# Side-chain changes in a minibinder against a Brugia CRAL-TRIO domain-containing protein

A phenylalanine, set among polar and hydrophobic neighbors on a helical stretch, marked the site examined on the target, a CRAL-TRIO domain-containing protein from Brugia. The binder was a helical design of 63 residues.

Target sequence: MQQSDRYLIESSVIALPGCRDRSGSPLLFINCVDNVSKPGMKTTNAPSYEELVSVISYLSQIPGENVCKLGFTVVIDGRKATIKHMRSALRACQQALYRRIRFIFVIQPEKFLDQQKLNFELIKEAYQFKCTLISLNKLLRFVDAMQLPDTLGGTLHYDPYLWILLRQVFFVKHKLC

Starting binder sequence: MTLERAKELISFATYNINDAEYVINNADDDDDDAEEKIEEFQEVYDFAKEELRYAIKLYKKLQ

This is the structural model for those sequences.
């Protein structure tokens, strides 16, 4: 795990809590933000495309082969994302997961204008995977509330620091089943 | 980029222009939110026109 991967996980930019959607696909959560505090930095920056590719690639190798065959369901919180940062996140998913994406749900911004801008971007970019804007209420049709973090209207308790600690304990070459 | 995708962008932008015009023209003058709604959808209209211009330019390059 690279140092940039660690800080993105600790800051909750990205999470693989071990959740499944209603179809059994592994859930990957991305919080699309324009600022992340980095250790030792006086300023904040959005995650770079390369940092996102790195952390998504790292996390994508954790689920067992049988789970990975289903393809990932990615939930991207795009409610406050710029088009630039959303494009970077979607392109990073496409690069890092390479045909292992079952579906990407983008949590829609509140303003109608922002939703239209994002839909135009999705059409223009023509990603290789299925991707749609969705409201939090409609997301529950695909993901049980117990599998969603509270920031997405669910009841999942998730601690990124505990997650990292537990990940280090499993360095004794456990196979994920 | 394909010609079919460029047509889809044109259709999307055209729909949004027409939808914004409808909302603006049918805003209830007696509604306190009417002015705010008109301003919001004027922005939608203006942006959709820029998107249409871009999509038409893209379509012409792909023919």
């Amino acid at each position: 795990m690279q140092q940039s991967d660690r800080y993105l996980i600790e800051s909750s930019v990205i999470a693989l809590p071990g959740c499944r959607d209603r179809s059994g696909s592994p859930l990957l959560f991305i919080n699309c933000v324009d600022n992340v505090s980095k250790p030792g930095m006086k300023t904040t920056n959005a995650p770079s495309y390369e940092e996102l590719v790195s952390v998504i690639s790292y996390l994508s190798q954790i689920p067992g082969e049988n789970v990975c065959k289903l393809g990932f369901t990615v939930v991207i919180d795009g409610r406050k994302a710029t088009i630039k940062h959303m494009r970077s996140a979607l392109r990073a998913c496409q690069q890092a997961l390479y045909r292992r994406i079952r579906f990407i749900f983008v949590i829609q911004p509140e303003k109608f204008l922002d939703q239209q801008k994002l839909n135009f971007e999705l059409i223009k970019e023509a990603y290789q995977f299925k991707c749609t804007l969705i409201s939090l209420n409609k997301l529950l049709r695909f993901v049980d509330a117990m599998q969603l973090p509270d920031t997405l209207g669910g009841t999942l308790h998730y601690d990124p620091y505990l997650w990292i600690l537990l990940r280090q304990v499993f360095f004794v070459k456990h196979k994920l089943c | 980029m394909t010609l079919e995708r460029a047509k889809e962008l044109i259709s999307f932008a055209t729909y949004n222009i027409n939808d914004a015009e409808y909302v603006i023209n049918n805003a209830d003058d007696d509604d306190d939110d009417a002015e705010e709604k008109i301003e919001e959808f004027q922005e939608v209209y203006d942006f959709a026109k820029e998107e249409l211009r871009y999509a038409i330019k893209l379509y012409k390059k792909l023919q």

All structures and binding effects were computed, and however reasonable they appear, none was measured. Each candidate was made from, and compared with, the best design up to that point, called the baseline. All changes were in the binder. The first baseline was the starting design, which could not be placed reliably on the target.

## 1. K61R

K61R, near the end of helix 2, was predicted to be neutral and was not retained. The change preserved the positive charge, and the binder's position on the target remained uncertain.

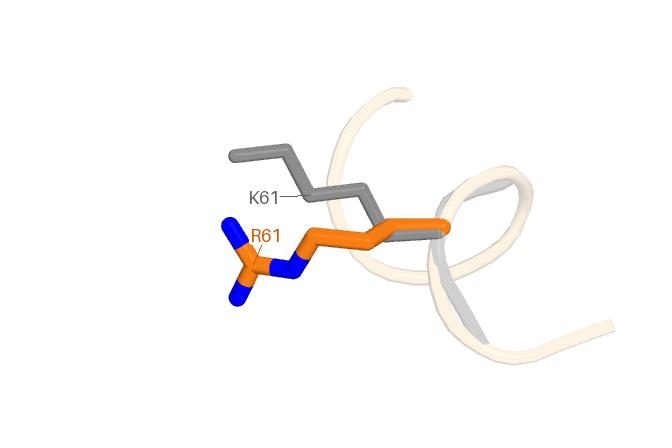
Close-up of K61R with the old side chain in gray and the new in orange; target residues, blue in other close-ups, are too distant to be drawn. Each close-up shows one of several predicted models, with close polar atoms joined by dashes; the discussion ignores those that don't recur across predictions.

## 2. E8W+E51D

The calculation disfavored E8W+E51D. The pair put a large aromatic ring on helix 1 and shortened an acidic side chain on helix 2. Neither design had a dependable binding mode, so contacts offered no explanation.

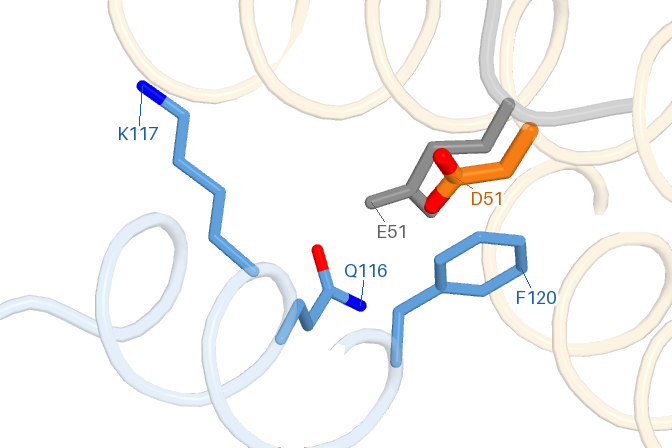
E51D with target residues Q116, K117 and F120.

## 3. F47G

F47G, in helix 2, had a negative predicted effect. No reliable contacts were available to compare, but glycine removes the aromatic surface and tends to destabilize helices, and either could have contributed.

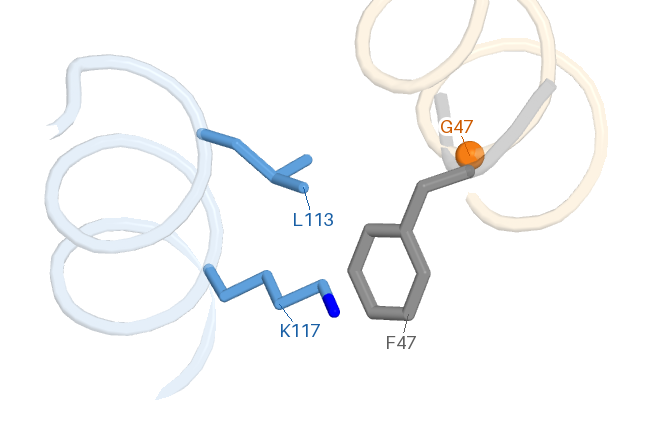
F47G beside target L113 and K117.

## 4. E40D+V44A

E40D+V44A was predicted to be deleterious. It shortened two side chains one turn apart on helix 2. The complex stayed poorly defined, and the decline could not be assigned to either change.

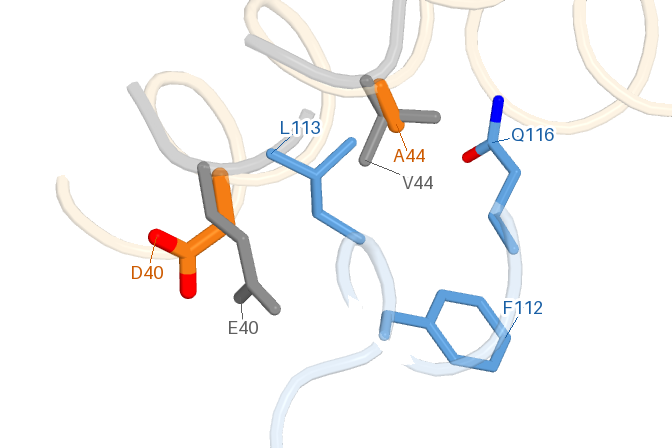
E40D+V44A with target F112, L113 and Q116.

## 5. R5E

The predicted effect of R5E was negative. This charge reversal early in helix 1 made an acidic binder more acidic still, but without a trustworthy placement the cause remained open. The starting design stayed the baseline.

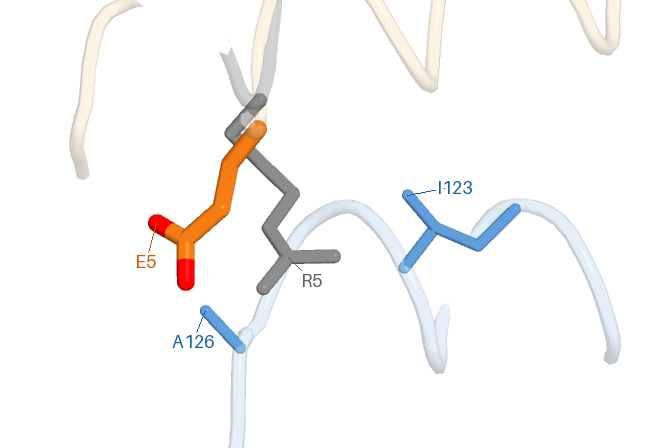
R5E near target I123 and A126.

## 6. N16L

N16L, in helix 1, was strongly favored by the calculation and became the baseline. The binder now adopted a well-defined position, with L16 resting against target F112, Q116 and F120. Replacing a polar amide with leucine probably gave the two target rings a nonpolar partner, and the greater helix propensity of leucine may also have helped.

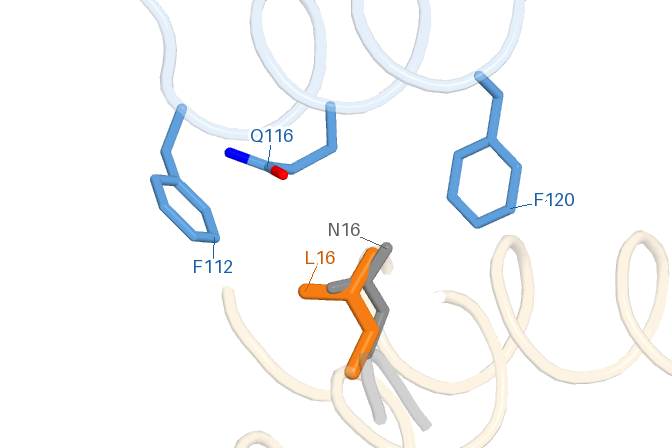
N16L with target F112, Q116 and F120.

## 7. L58E

L58E, late in helix 2, was predicted to be neutral and was not carried forward. Neither side chain touched the target consistently, which probably explains why a new charge was tolerated. Elsewhere, binder F47 gained contact with target Q116, while binder M1 lost contact with target K124.

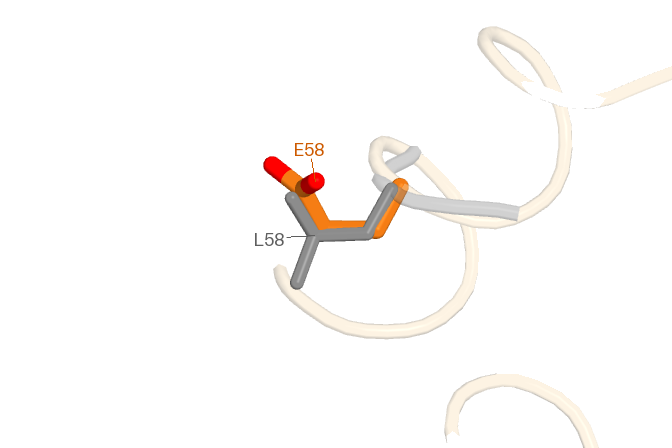
L58E, with no target residue near enough to be drawn.

## 8. M1Q+V44Y

M1Q+V44Y had a large negative predicted effect. In the baseline, the binder's N-terminal M1 lay against target K124, and V44 in helix 2 met target F112 and L113. The candidate could no longer be placed with confidence. Tyrosine may have been too bulky for the space valine filled, although the loss of methionine could also have mattered.

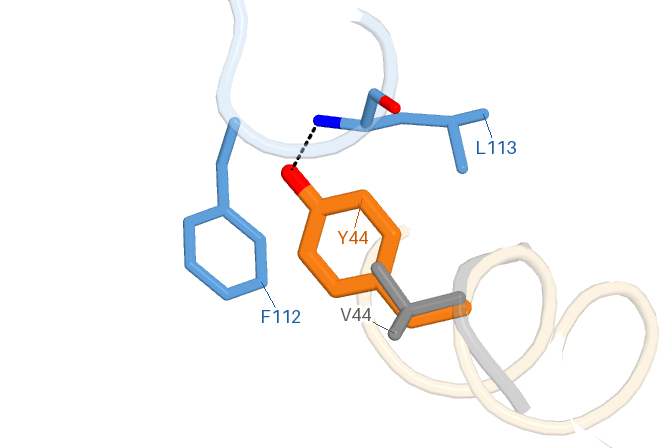
V44Y beside target F112 and L113.

## 9. A13R

The calculation strongly disfavored A13R, in helix 1. The alanine methyl group had touched target F120, and with arginine the defined binding mode disappeared. A long, charged side chain was probably hard to accommodate so close to the aromatic ring.

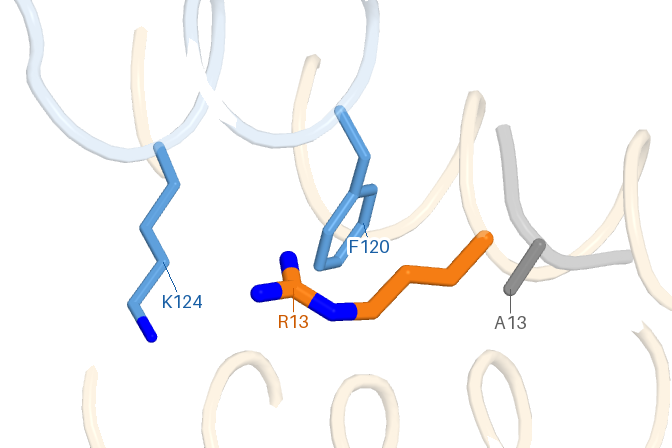
A13R with target F120 and K124.

## 10. R5F+F12D

R5F+F12D, both in helix 1, was predicted to be deleterious. Binder F5 contacted target A126, as arginine had. Binder F12 had spanned target N119, F120 and I123, whereas D12 reached only F120; elsewhere, binder F47 gained contact with target Q116. Trading a broad ring for a short carboxylate beside hydrophobic residues was the likelier cause, but the changes were not tested separately.

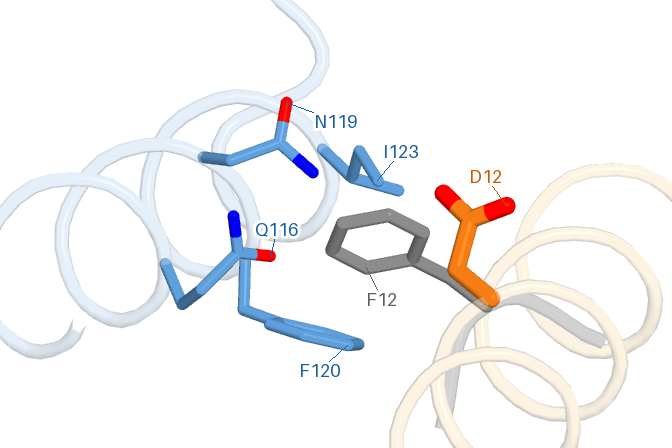
F12D with target Q116, N119, F120 and I123.

## 11. R5Q

R5Q was predicted to be beneficial and joined N16L in the baseline. Where arginine had leaned on target A126, glutamine formed hydrogen bonds to the backbone of target I123 and K124. Backbone groups near the end of a helix often lack partners, and a neutral amide may have suited them. Glutamate, similar in size and disfavored in candidate 5, cannot donate a hydrogen bond from its charged side chain.

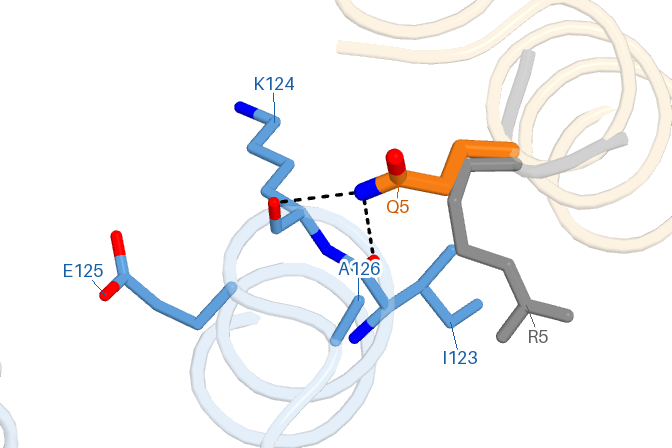
R5Q with target I123, K124, E125 and A126.

## 12. E40R+E51F

For E40R+E51F, in helix 2, the predicted effect was strongly negative. Binder E40 had only grazed target F112, while E51 had contacted target F120 and formed a salt bridge with target K124. No dependable placement survived the changes. Replacing that charge pair with a bulky ring may have been responsible, though E40R could not be excluded.

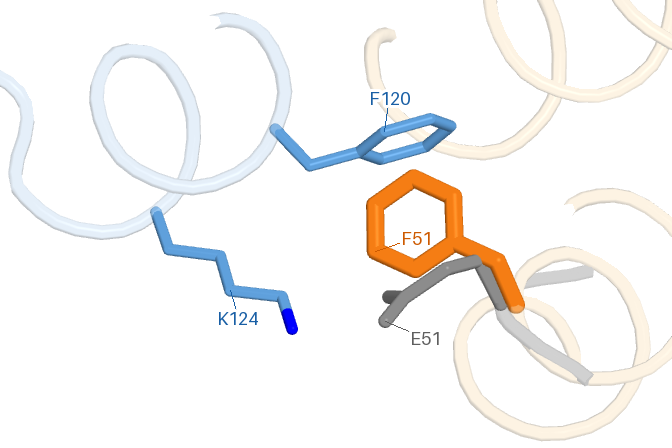
E51F laid onto the baseline's pose, with target F120 and K124.

## 13. F47W

F47W was disfavored by the calculation and was not kept. The binder's phenylalanine had covered target L113, K117 and F120, and tryptophan retained these partners while adding Q116. The contacts did not explain the decline, since the broader footprint brought no predicted gain.

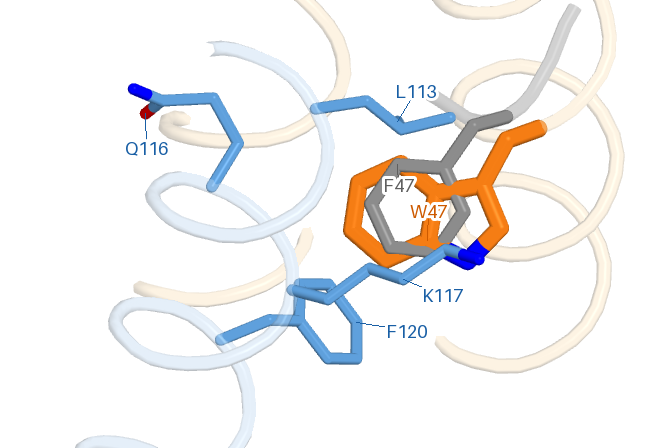
F47W with target L113, Q116, K117 and F120.

## 14. F47W+E51S

F47W+E51S had a positive predicted effect, and both changes entered the baseline. Binder W47 again covered target L113, Q116, K117 and F120, while S51 stayed against target F120 but gave up the salt bridge to K124. Binder F12 gained contact with target Q116, and binder Y54 with target F120. The binder lost the Q5 hydrogen bonds and the contact between A13 and target F120.

Comparison with candidate 13 showed that E51S was favorable in the presence of W47. The small serine may have made room for the larger indole and its neighbors to settle around target F120. E51S was not tested with F47.

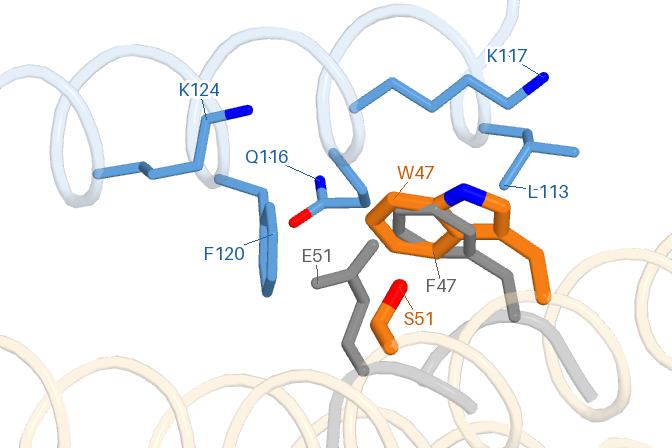
F47W+E51S with target L113, Q116, K117, F120 and K124.

## 15. W47A+Y54F

W47A+Y54F, in helix 2, was predicted to be highly deleterious. Binder W47 had stretched from target L113 to F120, and Y54 had lain against target F120 and K124. With both changed, the binder's position became uncertain. Removing the indole probably cost more than removing the tyrosine hydroxyl, although this pair did not separate the two.

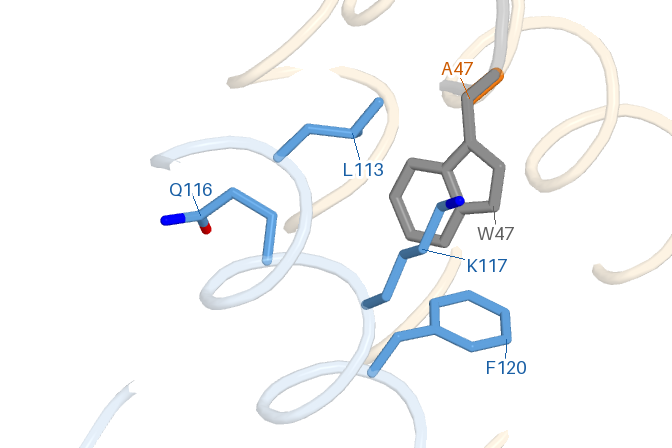
W47A laid onto the baseline's pose, with target L113, Q116, K117 and F120.

## 16. L16K

L16K, in helix 1, was strongly disfavored by the calculation. Leucine had contacted target F112 and Q116. Lysine stayed against Q116 and formed a hydrogen bond to it, but lost F112, and binder F12 also parted from target Q116. The new bond apparently could not replace nonpolar packing, consistent with the earlier advantage of leucine over asparagine.

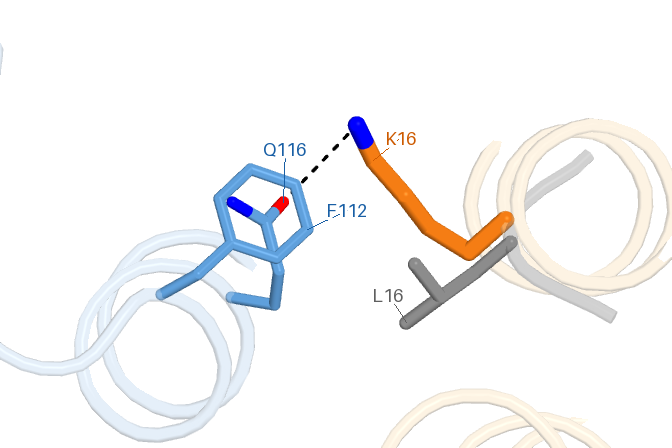
L16K beside target F112 and Q116.

## 17. S51F

A large negative effect was predicted for S51F. Both side chains contacted target F120, so the contacts alone gave no reason. Crowding between binder W47, binder Y54 and the target ring was plausible, and would agree with candidate 12, which also carried F51.

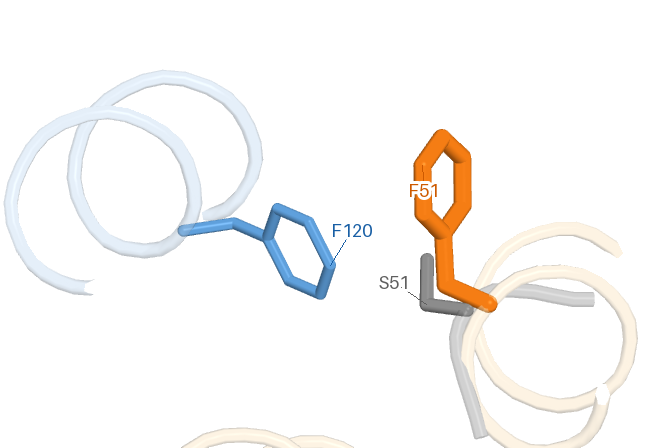
S51F next to target F120.

## 18. W47Q

W47Q was predicted to be strongly deleterious. Tryptophan had covered target L113, Q116, K117 and F120, whereas glutamine left the binder without a reliable placement. Together with the glycine and alanine candidates, this suggested that position 47 needed a broad nonpolar face, which a flexible amide could not supply.

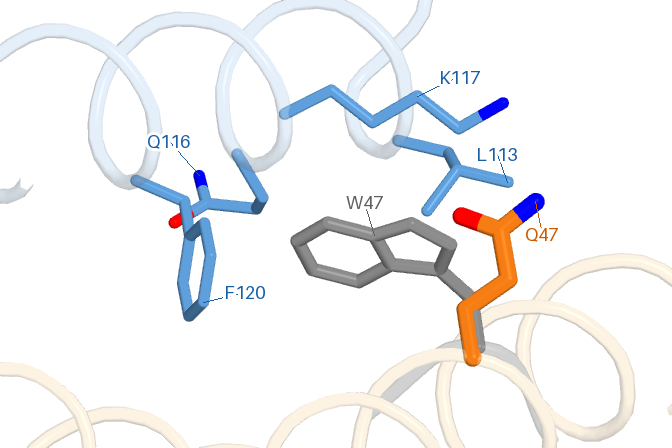
W47Q laid onto the baseline's pose, with target L113, Q116, K117 and F120.

## The final design and the target's preferences

The best design was candidate 14, which carried R5Q+N16L+F47W+E51S. The calculation strongly favored it over the starting design, and its interface was predicted with confidence.

Final binder sequence: MTLEQAKELISFATYLINDAEYVINNADDDDDDAEEKIEEFQEVYDWAKESLRYAIKLYKKLQ

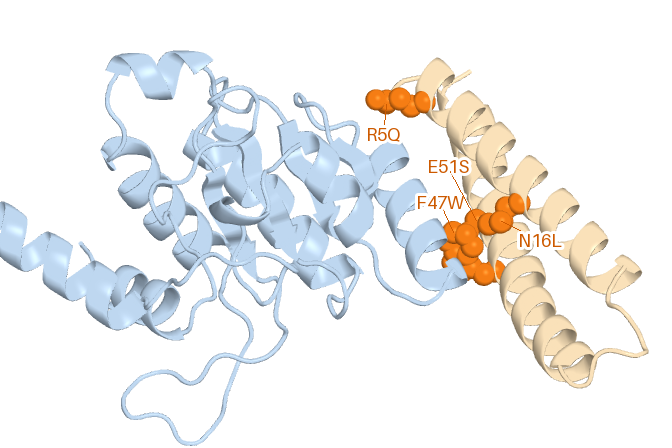
The whole final complex, with the target in pale blue, the binder in pale orange and side chains that differ from the start as orange spheres.

The predictions favored a largely nonpolar face, built from both binder helices, against target F112, L113, F120 and I123. On binder helix 1, the clearest preference was for leucine at position 16 over asparagine or lysine. L9 and the aromatic F12 covered target F120 and I123, and position 13 did far better as alanine than as arginine. At the edge, binder position 5 favored glutamine, although in the final model it rested on target A126 without its earlier hydrogen bonds.

On binder helix 2, the predictions favored an aromatic residue at position 47, with tryptophan surpassing phenylalanine only when paired with the small serine at 51. Binder F41, E43 and V44 covered the F112 and L113 end of the target site, and binder M1, E8 and Y54 the I123 and K124 end, but none was changed on its own. The changes to avoid, by these calculations, were charges facing the target's phenylalanines, loss of the ring at 47, and added bulk at 13, 51 and possibly 44.